The target is TsaE, a tRNA threonylcarbamoyladenosine biosynthesis protein from the Patescibacteria group.

Target sequence: MKNMVRHDISKMSDLAALAHELAASLHGGEVLGLIGTLGAGKTTFVQLLAAELGVAVEVKSPTFVLVREYPTGQDAIRRGIRCLVHADAYRLEDEAELWGIGFDELASSPDAVTAVEWADRIPGLARYPSYRELRFGFDERGGRFVEVED

Its site spans a loop carrying Phe64, Val65 and Leu66, a strand from Val67 to Pro71, and a largely helical stretch from Glu97 to Leu106.

Starting binder, a 71-residue minibinder: MEFDYEEVLDEFERIFEKLYDRLKKRNGDDDDDDDGDGDGDSPSAIIELKRLYFLIQRLLLRLYQRQQASQ

Folding the sequences together gives this model.
């Protein structure tokens, strides 16, 4: 049974607070799967997480190239997180393509944190012991939430 | 001298995107002719292009990280 904790993210400050808390608890080698429809907050969350990890470059969804790596800041490096790996499976036709370009070497690295948008398109992510899902959605009143795997 | 990781990587991505578009067009024209023996078809060339981009990205990141560590 998956234990999911729901967070209201209707305000940007709520999403930013969640990104702050998650970044403070992350270790190198962790893989996060981000699941939800377009506009639900996945890319914004990655941008906020990247800021918390001291990434100085602009974080953009890597739809064409599938995966992009970002160097982290000094505080994150001292904690053992030297890069953020950002993958986006929106245009992925076959998960074998992702494995064939060498994604596993990045995601299994002990000094990387990996965030994968549209992760439900990549069943093989379950192979990572640290894999956790964040499920973005809308409630009945149109408010935004994310459910974080505990 | 410190290089700008974002600027260099963005330029490579722009070049690769243009090459990808050319390969899609060329392979679209060639797919009609290569119906029986397609080991070198467009999917293979596109995968190889993405692998090359991926390798370059990893090398650039490692170079950048070495520069940061030496300062």
């Amino acid at each position: 049974m998956k234990n999911m904790v729901r967070h209201d993210i209707s305000k940007m400050s709520d999403l930013a607070a969640l990104a702050h808390e998650l970044a403070a608890s992350l270790h190198g080698g962790e893989v996060l799967g981000l699941i939800g429809t377009l506009g639900a907050g996945k890319t914004t969350f990655v941008q906020l997480l990247a800021a918390e990890l001291g990434v100085a470059v602009e974080v953009k969804s890597p739809t064409f190239v599938l995966v992009r790596e970002y160097p982290t800041g000094q505080d994150a490096i001292r904690r053992g997180i030297r890069c953020l790996v950002h993958a986006d499976a929106y245009r992925l036709e076959d998960e074998a393509e992702l494995w064939g370009i060498g994604f596993d070497e990045l995601a299994s690295s002990p000094d990387a944190v990996t965030a994968v948008e549209w992760a439900d398109r990549i069943p093989g992510l379950a192979r990572y012991p640290s894999y956790r899902e964040l499920r973005f959605g809308f409630d009945e009143r149109g408010g935004r939430f994310v459910e974080v795997e505990d | 001298m410190e290089f700008d990781y974002e600027e260099v990587l963005d330029e490579f991505e722009r070049i690769f995107e243009k090459l990808y578009d050319r390969l899609k067009k060329r392979n679209g024209d060639d797919d009609d002719d290569d119906d029986g023996d397609g080991d070198g078809d467009s999917p293979s060339a596109i995968i190889e292009l993405k692998r090359l981009y991926f390798l370059i990205q990893r090398l650039l990141l490692r170079l950048y990280q070495r520069q940061q560590a030496s300062q």

All structures and binding outcomes here are computer predictions, not measurements. Each candidate is compared with the incumbent, the best design so far. The starting design has no reliably modelled binding position.

## Positions 10 and 53

What does Asp10Ser/Tyr53Phe do? It is predicted to be tolerated, with no real change. Removing a charge from the binder's first helix and a hydroxyl from its second leaves it unplaced, and the start remains the incumbent.

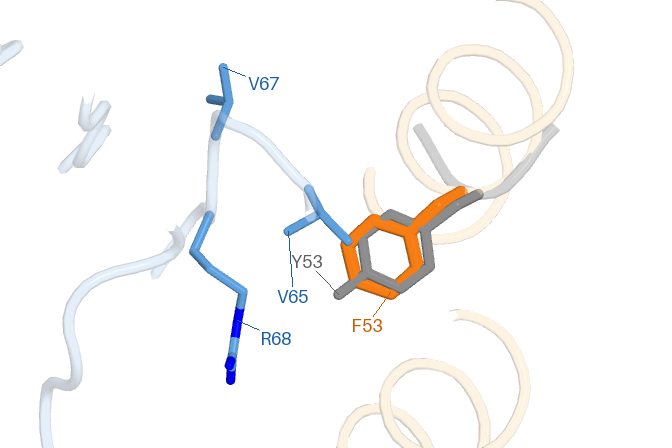
Tyr53Phe near target Val65, Val67 and Arg68, with the old side chain gray, the new one orange and target residues blue. Only one of the repeated predictions is pictured each time, with dashes for its possible hydrogen bonds; the text goes by what most predictions agree on, which may be fewer bonds.

## Positions 54 and 64

How does Phe54Asp/Tyr64Phe fare? It is predicted to bind worse. The second helix trades a ring for a charge and loses a hydroxyl, but neither design docks convincingly, so contacts cannot explain the decline.

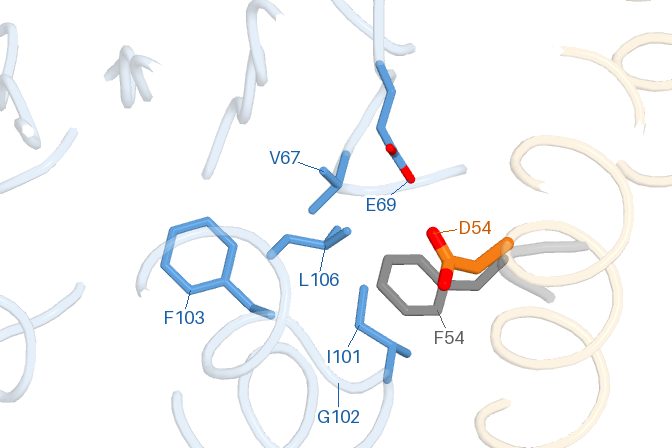
Phe54Asp near target Ile101, Phe103 and Leu106.

## Positions 50 and 54

And Lys50Arg/Phe54Val? This candidate is predicted to bind far better and becomes the incumbent. An interface now takes shape: binder Arg50 hydrogen-bonds to the backbone of target Phe64, lies against Leu66 and Ile101, and forms a salt bridge with Glu97. Binder Val54 nestles against target Ile101 and Leu106. Arginine's reach and valine's compact hydrophobic shape may both help, though their shares are unknown.

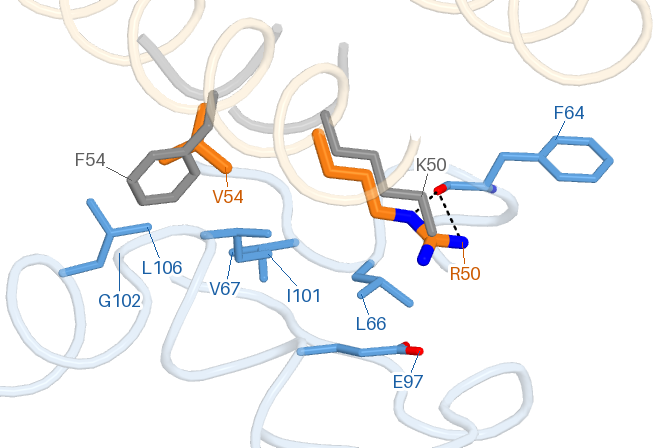
Lys50Arg/Phe54Val with target Phe64, Leu66, Glu97, Ile101 and Leu106.

## Positions 50 and 57

What follows from Arg50Leu/Gln57Ser? The pair is predicted to be severely damaging, and no dependable complex remains. Leucine cannot make Arg50's polar contacts, while serine is probably too short to replace binder Gln57's hydrogen bonds to the backbone of target Val67 and Glu69.

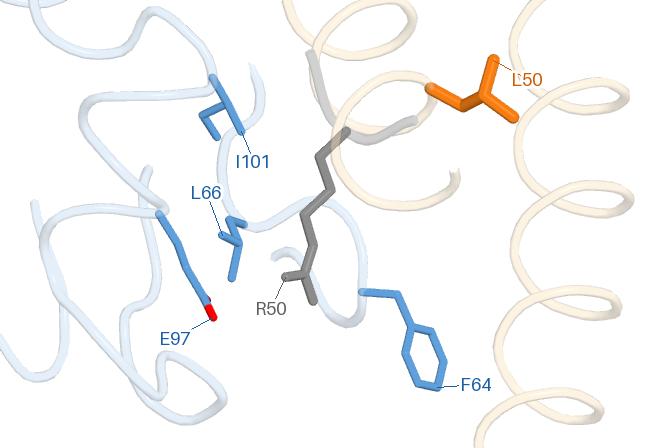
Arg50Leu, overlaid on the earlier design's pose, with target Phe64, Leu66, Glu97 and Ile101.

## Positions 16 and 61

What about Phe16Ala/Leu61Trp? It is predicted to bind far worse, with its placement uncertain. In the incumbent, binder Phe16 rests on target Phe64, and binder Leu61 on target Glu69, Pro71 and Cys83. Alanine may leave a gap, tryptophan may crowd the surface, or both.

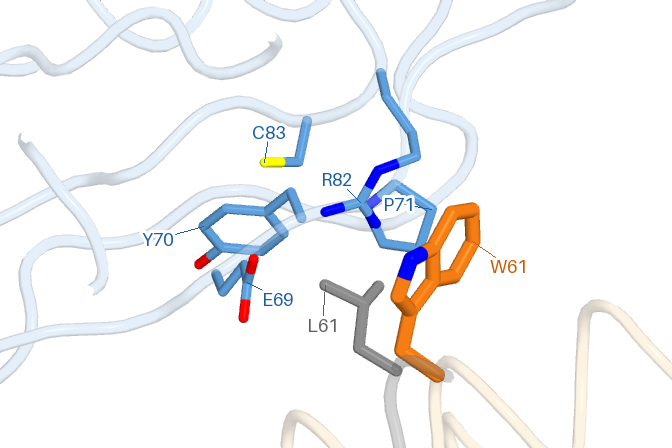
Leu61Trp near target Glu69, Pro71 and Cys83.

## Positions 8 and 61

Where does Val8Ile/Leu61Phe lead? It is predicted to be advantageous, giving a new incumbent. Binder Phe61 keeps leucine's partners, perhaps covering them more fully, while position 8 has no lasting target contact either way. Binder Glu6 gains a backbone hydrogen bond with target Arg68, and binder Gln65 loses one to the backbone of target Arg82. Neither edit is isolated.

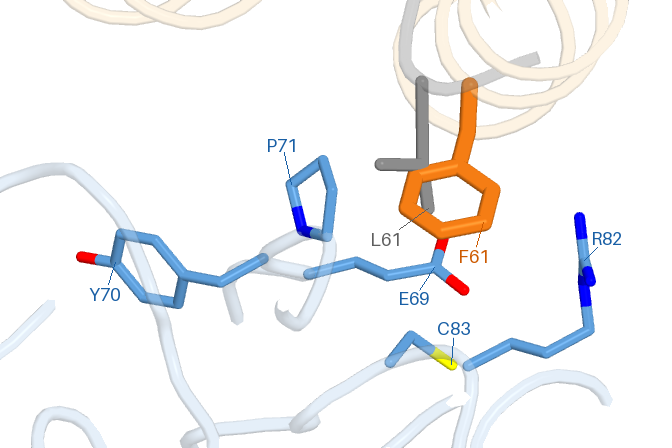
Leu61Phe with target Glu69, Pro71 and Cys83.

## Positions 10 and 50

How does Asp10Gln/Arg50Asn compare? Binding is predicted to be worse. Binder Asn50 still hydrogen-bonds to the backbone of target Phe64 and adds Leu66, but neutral Gln10 gives up the salt bridge with target Arg68. Binder Lys24 also loses its bridge to target Glu93. Weaker charge pairing is a plausible cause.

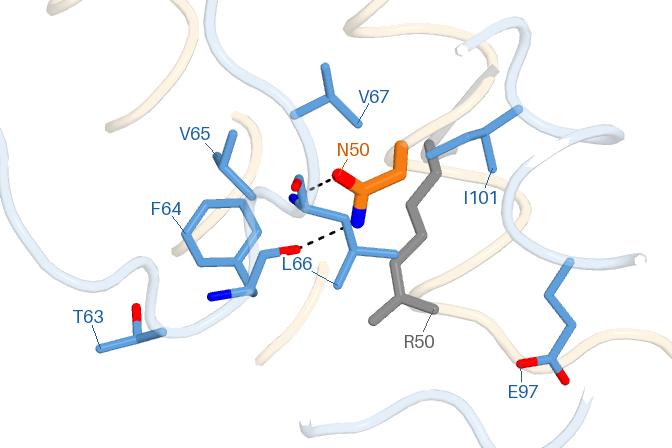
Arg50Asn with target Phe64, Val65, Leu66 and Ile101.

## Positions 16 and 61 again

What happens with Phe16Glu/Phe61Tyr? The edits are predicted to be highly damaging, leaving no settled pose. Glutamate puts a charge where binder Phe16 met hydrophobic target Phe64 and Val65, which is probably costly. Tyrosine's added hydroxyl at 61 may also contribute.

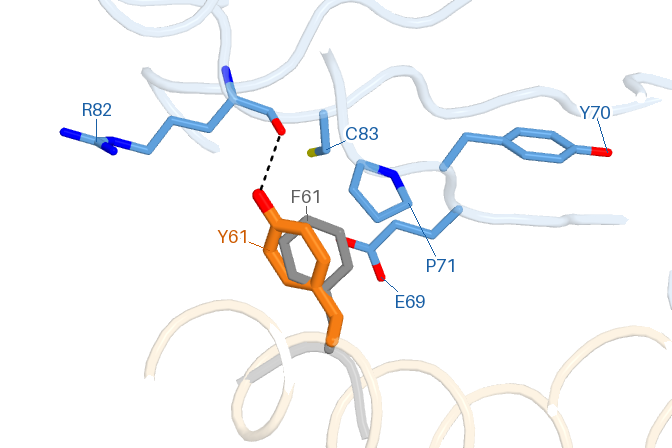
Phe61Tyr near target Glu69, Pro71 and Cys83.

## Positions 9 and 13

What comes of Leu9Ala/Glu13Asp? It is predicted to bind much worse and no longer docks reliably. Binder Leu9 and Glu13 both lay against target Arg68, with Glu13 also forming a salt bridge. Both replacements are shorter, suggesting that reach matters even when charge is kept.

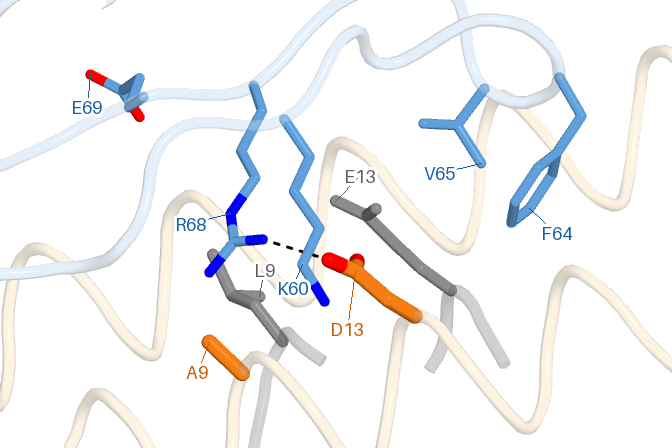
Leu9Ala/Glu13Asp near target Val65 and Arg68.

## Positions 13 and 61

And Glu13Pro/Phe61Met? Far worse binding is predicted. Binder Met61 retains the ring's partners and adds target Tyr70, but Pro13 only grazes target Val65 and Arg68. The salt bridges to Arg68 from binder positions 13 and 6 both vanish. Proline, uncharged and prone to distort helices, is the likelier cause.

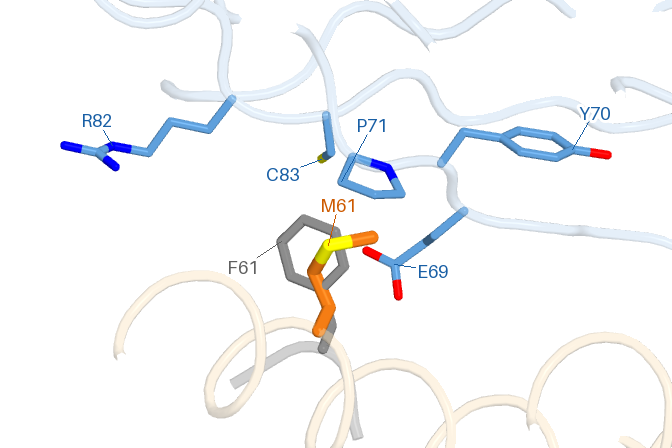
Phe61Met with target Glu69, Tyr70, Pro71 and Cys83.

## Positions 50 and 57 again

What does Arg50Lys/Gln57Val bring? It is predicted to be very damaging, and the binding position becomes uncertain. Lysine keeps the charge but lacks the broad hydrogen-bonding tip that binder Arg50 offered target Phe64. Valine cannot replace binder Gln57's bond to the target Glu69 backbone.

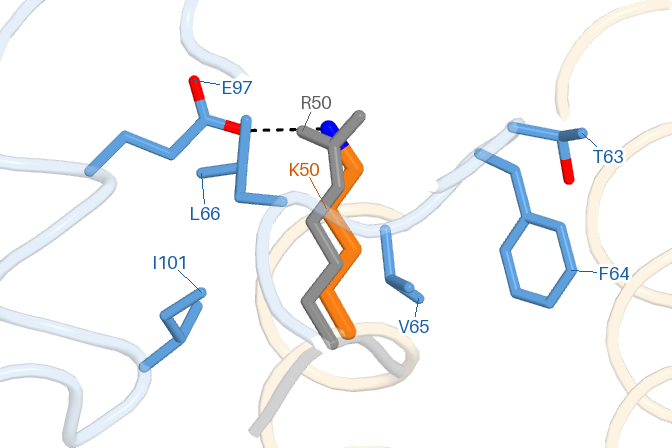
Arg50Lys near target Phe64, Leu66 and Ile101.

## Positions 9 and 58

How about Leu9Met/Arg58Lys? The pair is predicted to be tolerated, about level with the incumbent, which stays. Binder Met9 still leans on target Arg68, and binder Lys58 preserves the salt bridge with target Glu105 and the contact with Leu106. Similar side chains seem to do similar work here.

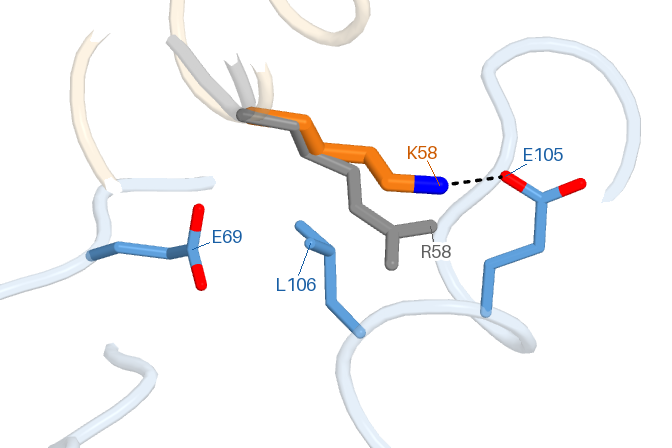
Arg58Lys with target Glu105 and Leu106.

## Positions 6 and 51

What is the effect of Glu6Phe/Arg51Leu? It is predicted to bind far worse. Binder Phe6 gains contact with target Tyr70 and Pro71 but forfeits the salt bridge and hydrogen bond with Arg68. Binder Leu51 still touches target Ile101 but loses arginine's bond to the Gly100 backbone. The added hydrophobic contact apparently does not repay the polar losses.

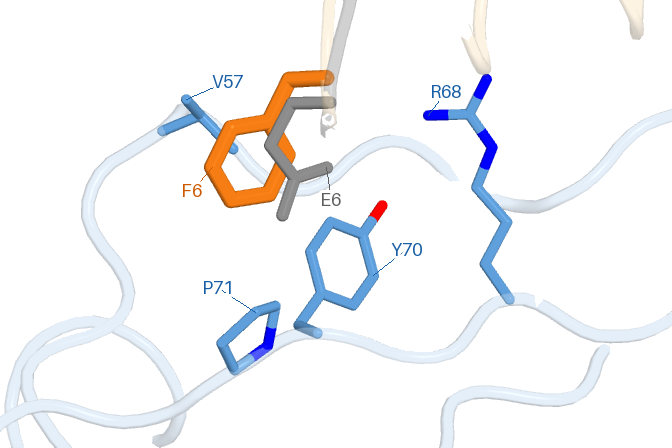
Glu6Phe with target Val57, Arg68, Tyr70 and Pro71.

## Positions 16 and 64

What does Phe16Tyr/Tyr64Gln change? It is predicted to be strongly damaging, with no trustworthy pose. Binder position 16 brings a hydroxyl to hydrophobic target Phe64 and Val65, while binder position 64 loses the ring that lay on target Pro71. Either could be responsible.

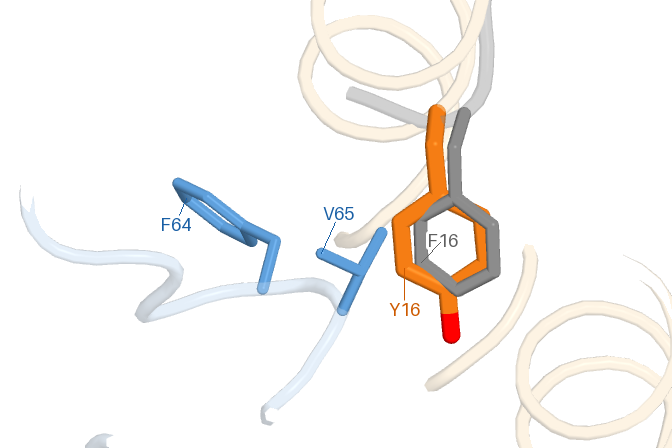
Phe16Tyr near target Phe64 and Val65.

## Positions 54 and 58

How does Val54Glu/Arg58Leu do? Much worse binding is predicted, and the complex is no longer well defined. Glutamate puts a charge where binder Val54 touched target Ile101, close to acidic Glu105, probably a poor match. Binder Leu58 also cannot keep arginine's salt bridge with Glu105.

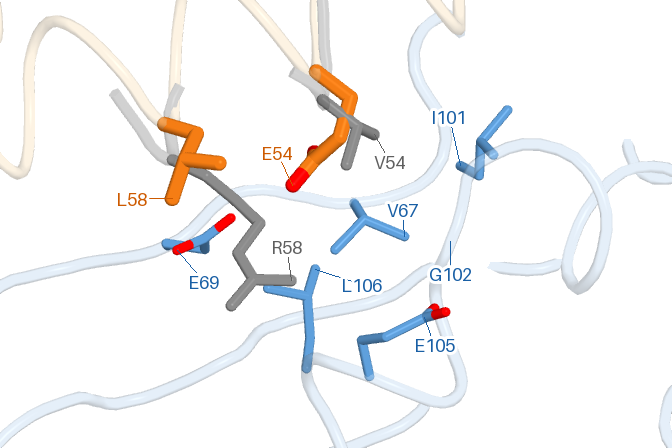
Val54Glu/Arg58Leu near target Ile101, Glu105 and Leu106.

## Positions 57 and 65

And Gln57Val/Gln65Glu? This candidate is predicted to bind far worse, without a reliable placement. Binder Gln65 hardly brushed target Arg82, so suspicion falls on binder Gln57 and its bond to the target Glu69 backbone. Every candidate replacing Gln57 loses the pose, though each carries a second edit.

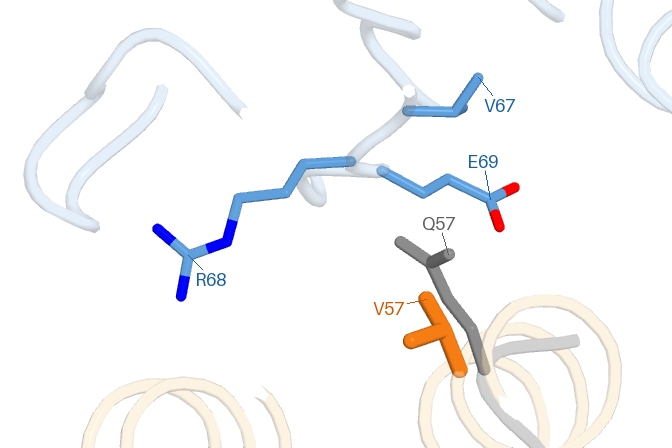
Gln57Val near target Val67, Arg68 and Glu69.

## Positions 47 and 58

What results from Ile47Leu/Arg58Met? The pair is predicted to be advantageous and becomes the incumbent. Binder Leu47 touches target Ile101 as well as Glu97. Binder Met58 lies along target Glu105 and Leu106 without a salt bridge, while binder Arg51 now pairs with Glu105 and shifts its hydrogen bond from the Gly100 backbone to Ile101. The gain may reflect fuller packing with charge pairing preserved.

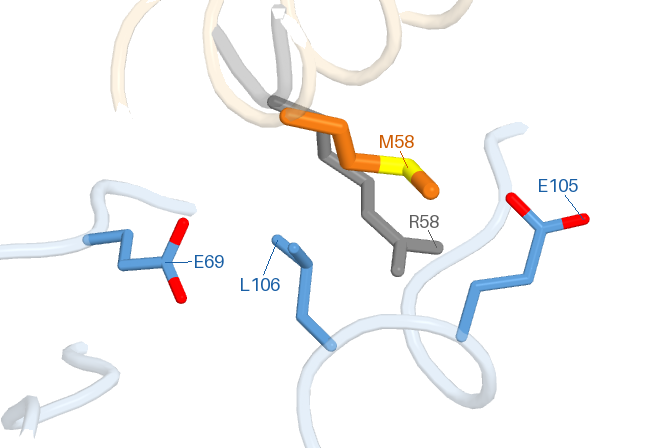
Arg58Met with target Glu69, Glu105 and Leu106.

## Positions 53 and 58

What does Tyr53Lys/Met58Arg yield? It is predicted to be heavily damaging, and docking becomes uncertain. Arginine at 58 served in earlier incumbents, so the likelier cause is replacing binder Tyr53, whose ring rested on target Val65, with a flexible, charged chain.

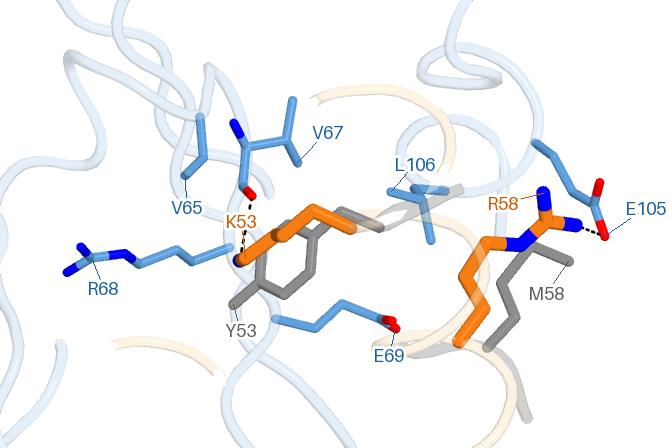
Tyr53Lys/Met58Arg near target Val65, Arg68, Glu105 and Leu106.

## What this target wants

The best design carries Val8Ile/Ile47Leu/Lys50Arg/Phe54Val/Arg58Met/Leu61Phe. It is predicted to bind far better than the start, with a confidently modelled interface.

Final sequence: MEFDYEEILDEFERIFEKLYDRLKKRNGDDDDDDDGDGDGDSPSAILELRRLYVLIQMLLFRLYQRQQASQ

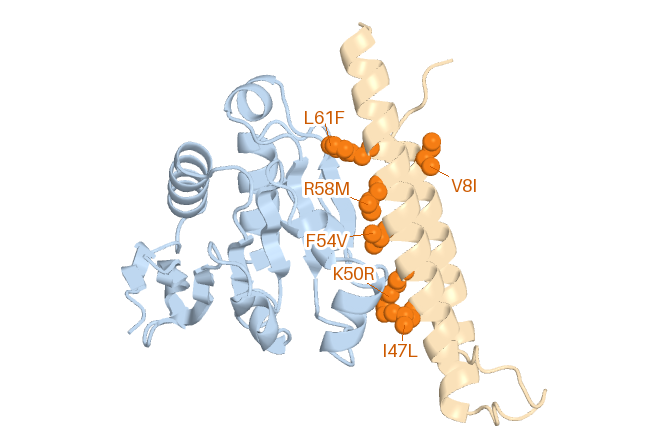
The final complex, with the target pale blue, the binder pale orange and side chains that differ from the start as orange spheres.

Because edits come in pairs, preferences at single positions are inferences. On the binder's first helix, the predictions favor acidic Glu6, Asp10 and Glu13 around target Arg68, leucine or methionine at 9, and Phe16 against target Phe64 and Val65.

On the second helix, they favor Arg50, Arg51 and Gln57 for hydrogen bonds to the target backbone, with Arg51 also pairing with target Glu105. Binder Leu47, compact Val54 and Met58 cover the patch around target Ile101 and Leu106. Rings suit the rest: binder Tyr53 on target Val65, and binder Phe61 and Tyr64 on target Pro71.

The predictions disfavor charges at binder positions 16, 53 and 54, shortening or neutralizing the side chains around target Arg68, and trading the binder's hydrogen bonds to the target backbone for hydrophobic contact.